User: How can an antibody grip a mostly helical surface where greasy side chains lie among charges of both signs? The target is a helix-turn-helix transcriptional regulator from Streptomyces.

Target: MRPSASPYCPYCKLGEPERWDNETEWIRQGFLRIPDLTDRELEMFKEMTCGPSNEELGKRLGMTVRTVKFHLENMRGKLGGLSRVQTCLLAVHHRIATCPAGHV

Starting Fv: VH: QVQLVQSGAEVKKPGASVKVSCKASGYTFTSYYIHWVRQAPGQGLEWMGYINPSSGTTSYHQNFKDRVTMTRDTSISTAYMELSRLRSDDTAVYYCARGYPDYLPGSLFPIWGQGTTVTVSS VL: DIVMSQSPSSLSASVGDRVTITCKSSQSILLSWLDIDFLAWYQQKPGKSPKLLIYWGLMLKSGVPDRFSGSGSGTDFTLTISSLQPEDFATYYCQQSYSGYTFGQGTKLEIK

The two are predicted to dock like this:
């Protein structure tokens, strides 16, 4: 149980003790590892908020699909072995949590 | 490979201005905020402000907001900090630092320039 | 501004000693929904730029020796060096990045 003052949300289950401990801990562990990403991995990570294909990532980042796969595999391993979908979700959470405007 | 190289030492008189440059290499310059931090002799670190090199947007600490201007030239991957109406207590080493990740809350400074000594004396 | 207060301001120790340095923030710097404190520790040697050691209270920056560790949460934080080496004599700064950016005033660690 976290001692945080965050309110429970019945729609997203945020703040629910068992759900937080079991289903969202990968978010915290992944978040803690974001600073371990290389510049290229971080650049790719930030582009994952929209769930892009490897081809789309390659076009946006000026990389071959082979290079995208290499960086993606290394990034996911650093973030705790996340699935591609978990990595995209983490990227969204990171964007929200670190937005300069503070909208979280 | 990632590197920030600053301009050389400056000696100024009170009332003058100084403009320190910070040239970035080894990464995409517009992807990370550049922060400026100074350190007076024998003193601690004092955060002055940042610039977002992509947009040119700045934020200045209250203590410097009326005297500091932070700019950049993206064509040469260089950030600048100009401090006007210099006083003797502005004598310090001025550092640029690259934020990482690039967002504001939780941002870290793993990469710093070598520092620029600015001496303000009569 | 969130004020960061370090203690002690200076410390003398011998190679092999265990050293602790504390840092206290004037308000919580915890991102509560992730349980992550936005606190970093830097090492600075004379004439050199600061070097990041510990980030977000407890994470060791890659390449930093594991004799360095961070602990604490909320407002009270500790940097520990388990067995001092000759290269560890330096000034240490904590820094918050929760709201703005402020550094502690520093702790100078000197050879005894």
């Amino acid at each position: 149980m976290r001692p945080s003052a965050s309110p429970y949300c019945p729609y997203c289950k945020l703040g629910e003790p068992e759900r937080w401990d079991n289903e969202t801990e990968w978010i915290r562990q992944g978040f803690l590892r974001i600073p371990d990403l290389t510049d290229r991995e971080l650049e790719m990570f930030k582009e994952m908020t929209c769930g892009p294909s490897n081809e789309e990532l390659g076009k946006r980042l000026g990389m071959t699909v082979r290079t995208v796969k290499f960086h993606l595999e290394n990034m996911r391993g650093k973030l705790g072995g996340l699935s591609r979908v978990q990595t995209c979700l983490l990227a969204v959470h990171h964007r929200i949590a670190t937005c300069p405007a503070g909208h979280v | 490979q990632v590197q920030l190289v600053q301009s050389g030492a400056e000696v100024k008189k009170p009332g003058a201005s100084v403009k320190v440059s910070c040239k970035a290499s080894g990464y995409t310059f517009t992807s990370y905020y550049i922060h400026w931090v100074r350190q007076a002799p024998g003193q601690g670190l004092e955060w002055m402000g940042y610039i977002n090199p992509s947009s040119g947007t700045t934020s200045y600490h209250q203590n410097f907001k009326d005297r500091v201007t932070m700019t950049r030239d993206t064509s040469i991957s260089t950030a600048y900090m100009e401090l006007s109406r210099l006083r003797s207590d502005d004598t310090a080493v001025y550092y640029c630092a690259r934020g990482y990740p690039d967002y504001l809350p939780g941002s870290l400074f793993p990469i710093w320039g070598q520092g620029t000594t600015v001496t303000v004396s009569s | 501004d969130i004020v960061m207060s370090q203690s002690p301001s200076s410390l003398s120790a011998s190679v092999g000693d265990r050293v602790t340095i504390t840092c206290k923030s004037s308000q919580s710097i915890l991102l509560s929904w992730l349980d992550i404190d936005f606190l970093a520790w830097y090492q600075q040697k004379p004439g050199k730029s600061p070097k990041l050691l510990i980030y977000w209270g407890l994470m060791l920056k890659s390449g930093v020796p594991d004799r360095f560790s961070g602990s604490g949460s909320g407002t009270d934080f500790t940097l520990t060096i388990s067995s001092l080496q000759p290269e560890d004599f330096a000034t240490y700064y904590c820094q918050q990045s929760y709201s703005g950016y402020t550094f502690g005033q520093g702790t100078k660690l000197e050879i005894k």

Reply: It has to cover the nonpolar patches while leaving charged groups paired or in water. Every structure and outcome here comes from computation, with no measurement behind it. Numbering is sequential along each chain; binder residues are marked heavy or light, and all others are the target's. Each design is compared with the incumbent, the best so far.

User: Heavy Y100 touches target P35 and L42 and hydrogen-bonds to the L37 and T38 backbone; heavy Y103 touches H94 and T98. Would heavy Y100L + Y103S be a stronger or weaker candidate?

Reply: Neither; it is predicted to be equivalent, so the start remains the incumbent. The leucine makes no lasting contact, the serine keeps T98, and heavy P101 gains K46. The contacts don't explain why the losses cost so little.

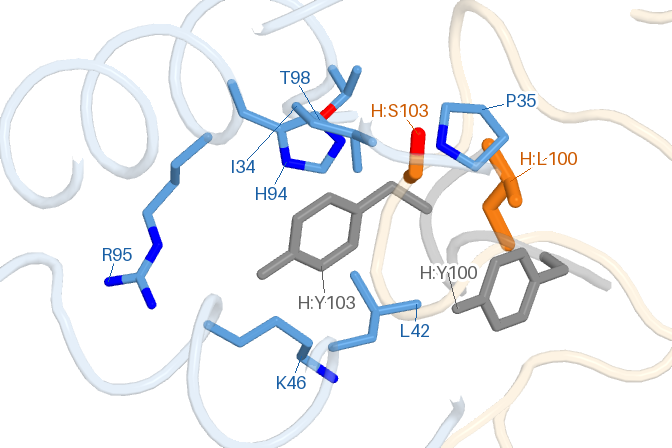
Heavy Y100L + Y103S, old side chains gray and new orange, with target P35, L42, H94 and T98 in blue. In every panel, a dashed line is a polar contact in that particular model; the discussion ignores those that don't recur across predictions.

User: Light D35 forms a salt bridge with target R2 and a backbone hydrogen bond to R28. Is it true that heavy Y100E + light D35E, again removing that tyrosine, leaves binding unaffected?

Reply: No, predicted binding drops sharply, and no reliable pose emerges. A carboxylate may be unwelcome beside nonpolar P35 and L42, though either change could be responsible.

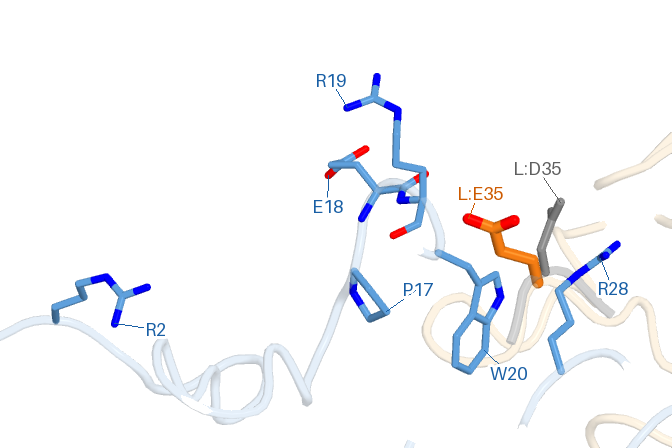
Light D35E near target R2, W20 and R28.

User: Does heavy Y103R + light D35N, replacing the partners of target H94, T98 and R2, leave binding intact?

Reply: Yes, essentially untouched in the prediction. The arginine rests against P100, and the neutral asparagine keeps only the R28 bond. Heavy D102 loses its K46 salt bridge, perhaps offset by heavy Y100 reaching I34 and H94.

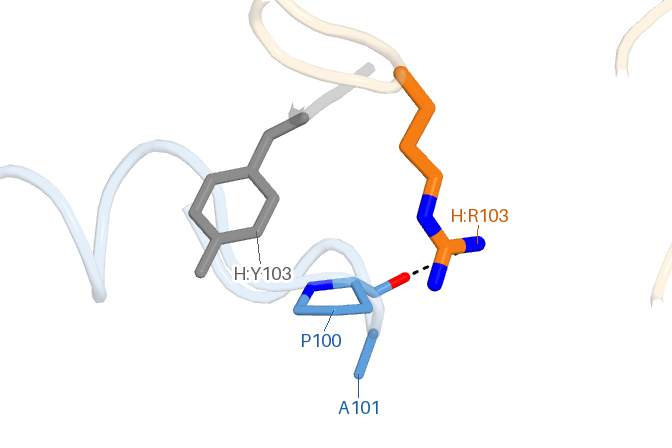
Heavy Y103R near target P100 and A101, with the old binder laid onto the new pose.

User: Heavy P101 lies against target L42. What would you anticipate from heavy P101L?

Reply: Essentially no change in predicted binding. The leucine meets H94 instead, and heavy Y100 lets go of L42, apparently an even trade.

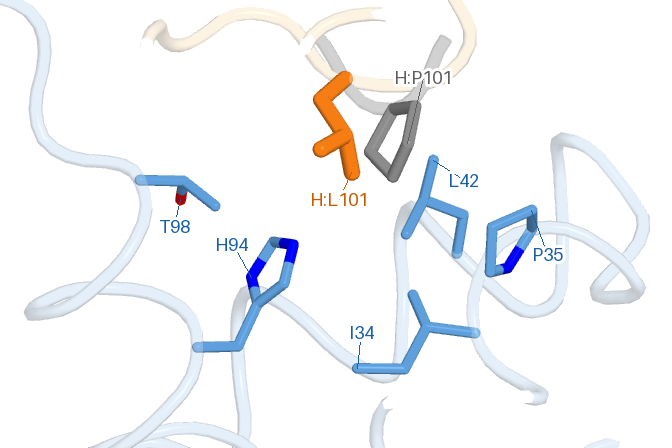
Heavy P101L near target I34, L42 and H94.

User: Light L34 touches target F31 and bonds through its backbone to R28, which light L58 only grazes. Would light L34K + L58H be stronger or weaker?

Reply: Much weaker, the prediction suggests, with no dependable pose. Lysine's charge may suit the F31 patch poorly, but its effect cannot be separated from the histidine's.

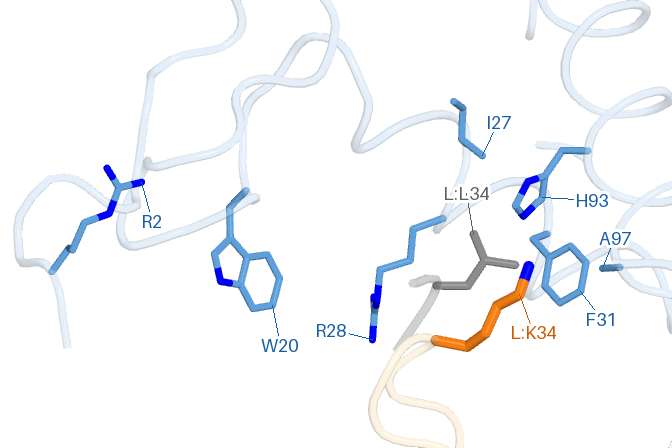
Light L34K near target I27, R28 and F31.

User: Light S32 makes a backbone hydrogen bond to target R2. Is it true that light S32R leaves binding unaffected?

Reply: Yes, modelled binding is about the same. The arginine finds no stable partner, while heavy Y103 picks up P100, so that bond seems dispensable.

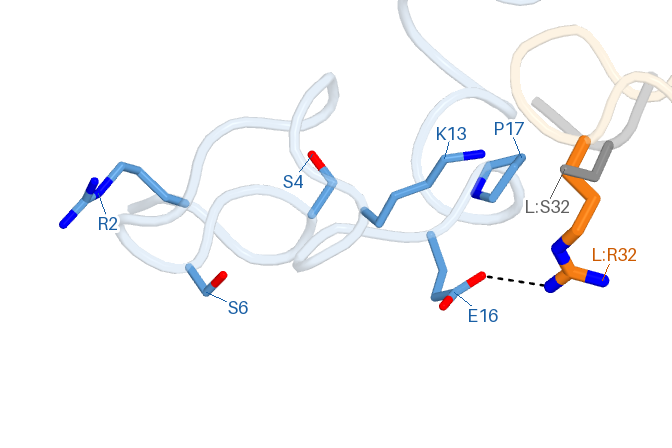
Light S32R near target R2, S6 and E16.

User: Heavy L104 touches target P100, and light W56 covers F31, L32 and P35. Does heavy L104Y + light W56I leave binding intact?

Reply: No, it impairs predicted binding, and the pose is uncertain. Isoleucine might fit that patch poorly, or tyrosine might crowd P100.

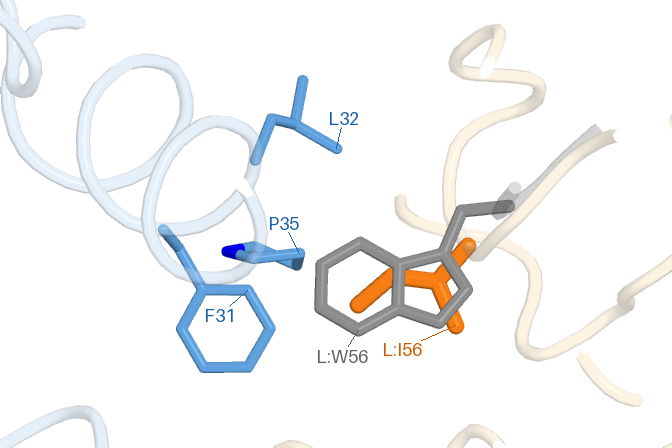
Light W56I near target F31, L32 and P35.

User: Heavy P105 sits against target T98, and light W33 against H93 and A97. What would you anticipate from heavy P105H + light W33Y?

Reply: A decline in computed binding. Without a trustworthy pose, contacts cannot explain it or assign it to either change.

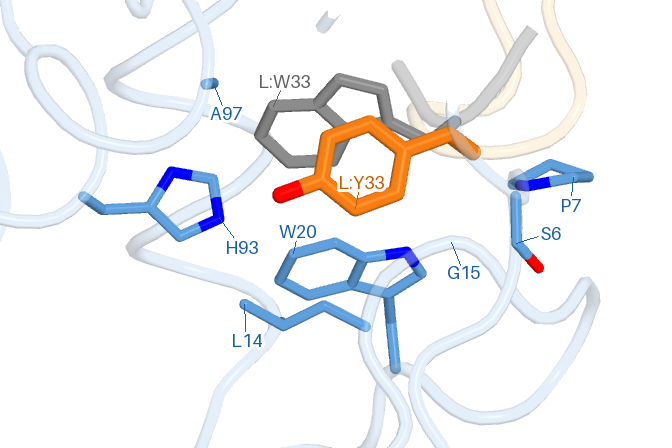
Light W33Y near target W20, H93 and A97.

User: Would light W33T alone, taking that ring away from target H93 and A97, be stronger or weaker?

Reply: Neither; it is modelled as equivalent. Threonine makes no consistent contact, which suggests that this CDR-L1 tryptophan contributes little despite its size.

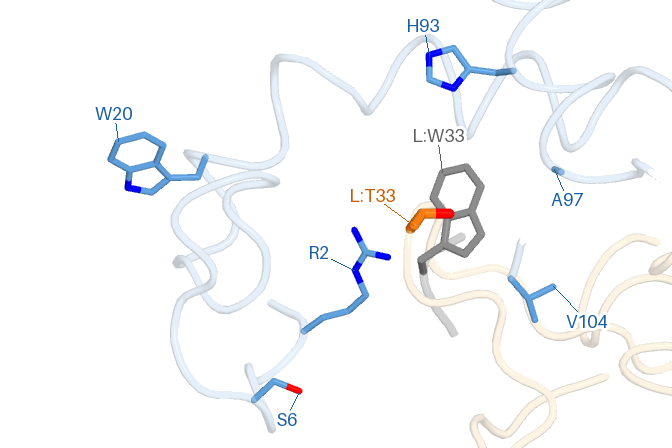
Light W33T near target W20, H93 and A97.

User: Is it true that heavy L104P + P105R, where CDR-H3 meets target P100 and T98, leaves binding unaffected?

Reply: No, predicted binding rises, and this design becomes the incumbent. The new proline keeps P100, while the arginine lies against T98 and adds a backbone-to-backbone hydrogen bond with it. Light F38 also gains F31. Proline lacks an amide hydrogen, so moving it may free a backbone donor while keeping the loop stiff, though neither change is isolated.

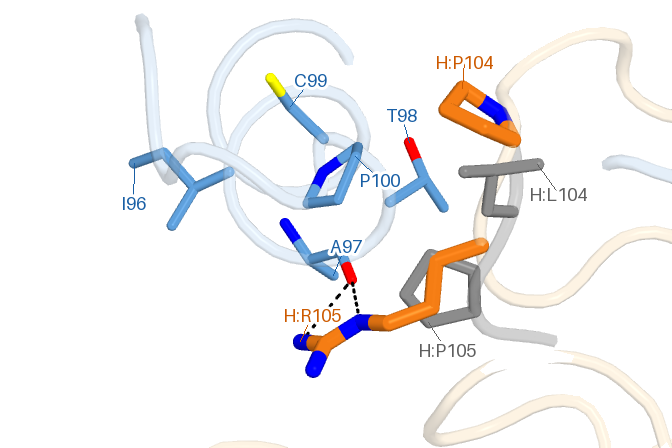
Heavy L104P + P105R near target A97, T98, C99 and P100.

User: In this incumbent, heavy Y103 touches target K46, H94, R95 and T98, and hydrogen-bonds to R95. Does adding heavy Y103R leave binding intact?

Reply: Yes, and predicted binding improves, so it is carried forward too. The arginine hydrogen-bonds to T98 and the R95 backbone; elsewhere, heavy R105 gains C99 and light D35 a salt bridge with R28. Arginine's donors plausibly suit the oxygens at this helix end. Its earlier neutral showing came with a different loop and with light D35N, so context seems to matter.

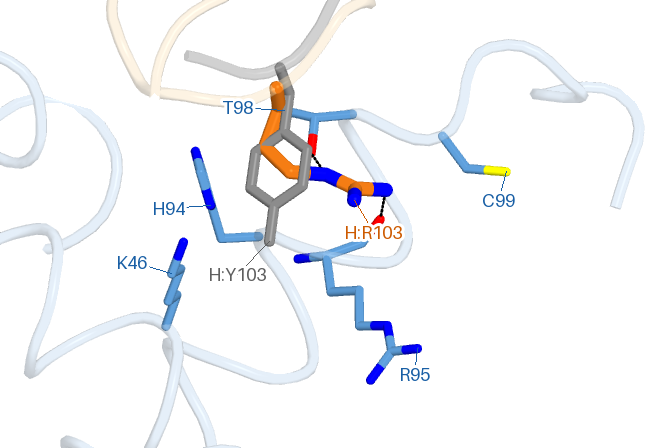
Heavy Y103R near target H94, R95 and T98.

User: Heavy Y100 still touches target P35 and L42 and bonds to the L37 and T38 backbone. What would you anticipate from heavy Y100L alone?

Reply: A predicted decline. Leucine keeps only P35, probably because it lacks tyrosine's reach and hydroxyl. The starting design tolerates this change alongside heavy Y103S, so the tyrosine's value apparently depends on the surrounding loop.

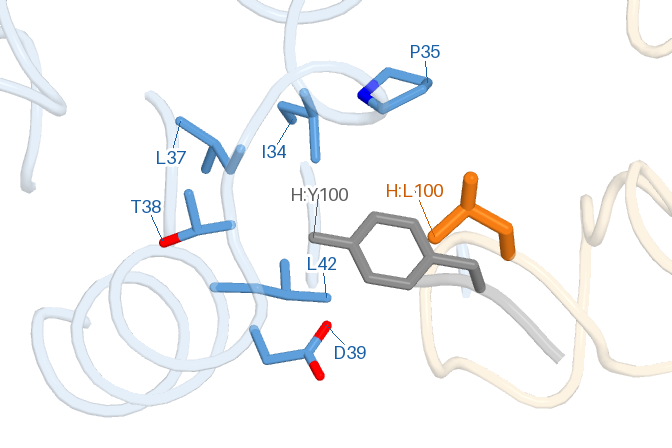
Heavy Y100L near target P35, L37, T38 and L42.

User: Heavy R98 forms a salt bridge with target D39, and heavy P101 now touches I34, L42 and H94. Would heavy R98Y + P101M be stronger or weaker?

Reply: Far weaker, by prediction. The tyrosine scarcely reaches D39, while the methionine retains I34 and H94. The lost charge pair is the likelier cause, given the earlier tolerance of heavy P101L, but that remains an inference.

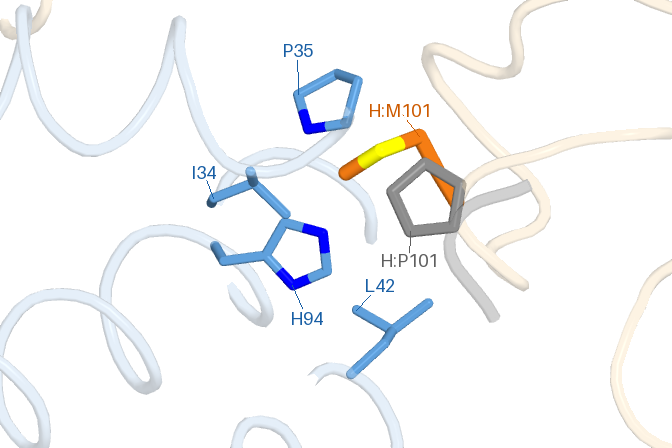
Heavy P101M near target I34, L42 and H94.

User: Heavy Y32 touches target D39 and L42, hydrogen-bonding to D39; light I36 nestles among R28, F31 and L32. Is it true that heavy Y32F + light I36Y leaves binding unaffected?

Reply: No, expected binding falls steeply. Phenylalanine preserves the packing but cannot make the hydrogen bond, and the new tyrosine, perhaps too bulky, holds none of the isoleucine's contacts. Either loss, or both, could matter.

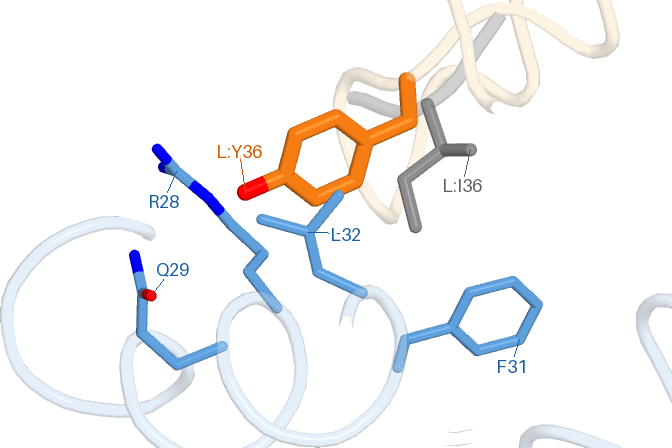
Light I36Y near target R28, F31 and L32.

User: Heavy S54 has no regular partner on the target, whereas heavy P101 meets I34, L42 and H94. Does heavy S54D + P101T leave binding intact?

Reply: Yes, computed binding is essentially untouched, and the incumbent stays. The aspartate remains unengaged and the threonine keeps H94. Heavy Y100 loses L42 and its bonds to the target backbone but gains one to H94, which may compensate.

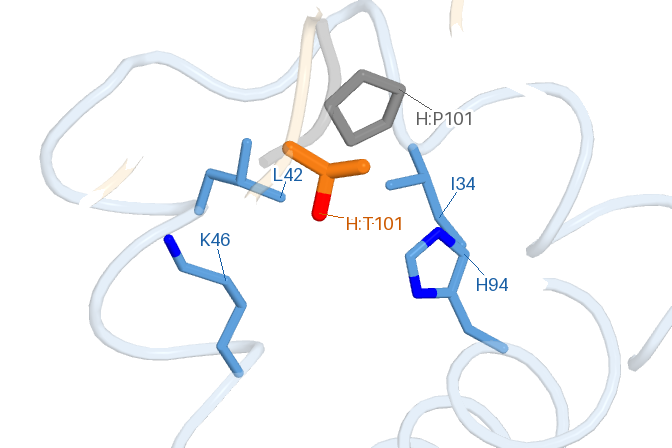
Heavy P101T near target I34, L42 and H94.

User: Light W33 now touches target W20 and A97 and bonds to H93; light W56 covers F31, L32 and P35. What would you anticipate from light W33F + W56R?

Reply: Essentially no predicted change. Phenylalanine keeps W20, and arginine keeps L32, possibly through its long aliphatic stem. Neither tryptophan appears essential here.

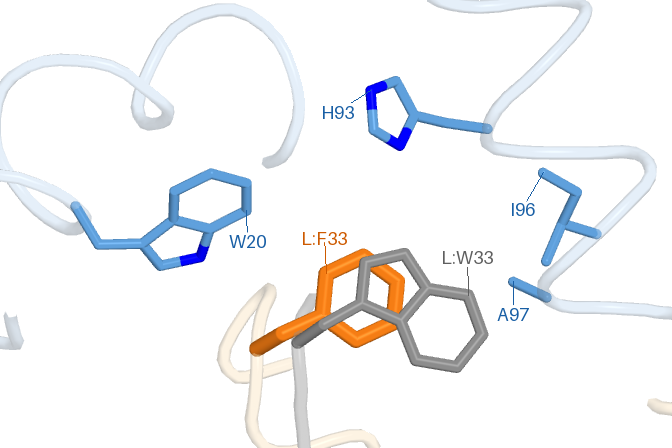
Light W33F near target W20, H93 and A97.

User: Heavy Y50 only brushes target P100, as light L31 does A97. Would heavy Y50A + light L31E be stronger or weaker?

Reply: Much weaker, as modelled. Both new residues remain marginal, yet heavy P101 loses H94, heavy D102 loses L42, and heavy R105 loses its bond to the A97 backbone. Direct contacts explain little; one or both original residues may help support CDR-H3.

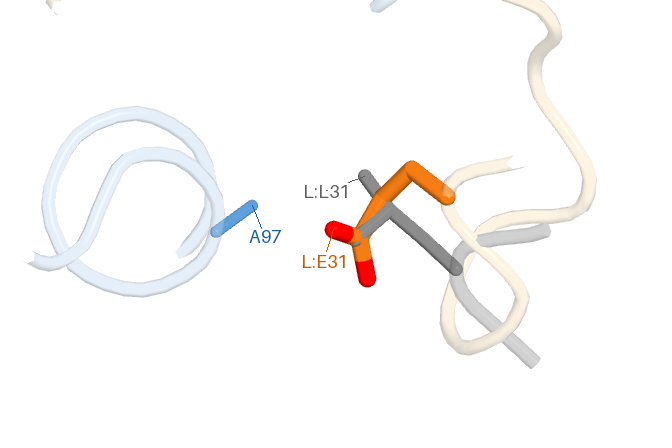
Light L31E near target A97.

User: Which design comes out best overall?

Reply: The one carrying heavy Y103R + L104P + P105R. It is predicted to bind far better than the start, with moderate confidence in its interface.

Final Fv: VH: QVQLVQSGAEVKKPGASVKVSCKASGYTFTSYYIHWVRQAPGQGLEWMGYINPSSGTTSYHQNFKDRVTMTRDTSISTAYMELSRLRSDDTAVYYCARGYPDRPRGSLFPIWGQGTTVTVSS VL: DIVMSQSPSSLSASVGDRVTITCKSSQSILLSWLDIDFLAWYQQKPGKSPKLLIYWGLMLKSGVPDRFSGSGSGTDFTLTISSLQPEDFATYYCQQSYSGYTFGQGTKLEIK

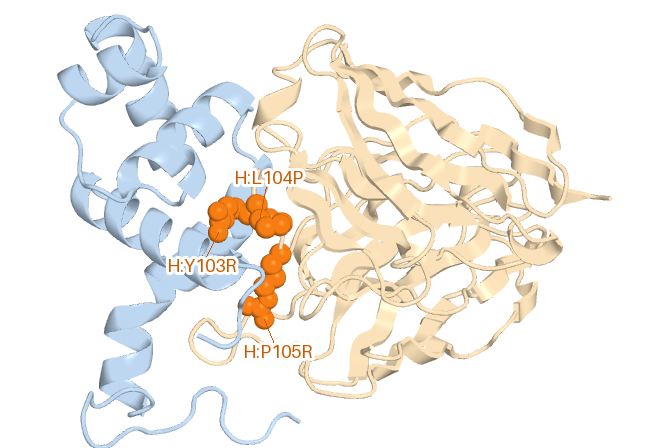
The whole final complex, target pale blue and binder pale orange, with the side chains of heavy Y103R + L104P + P105R as orange spheres.

User: What does this target want from a binder?

Reply: The predictions favor hydrogen-bond donors facing target R95, A97 and T98, supplied by heavy R103 and R105, with heavy P104 between them against P100. In that loop they prefer tyrosine to leucine at heavy 100, combining packing with hydrogen bonding.

They also favor keeping heavy R98 and Y32 as charged and polar partners for target D39, and aliphatic light L34 and I36 on the F31 patch, although this evidence comes from paired changes. With the same caution, they discourage glutamate at heavy 100 or light 31, lysine at light 34, a bulky ring at light 36 and truncating heavy Y50. Light 32, light 33 and heavy 101 each accept some substitutions with little predicted effect.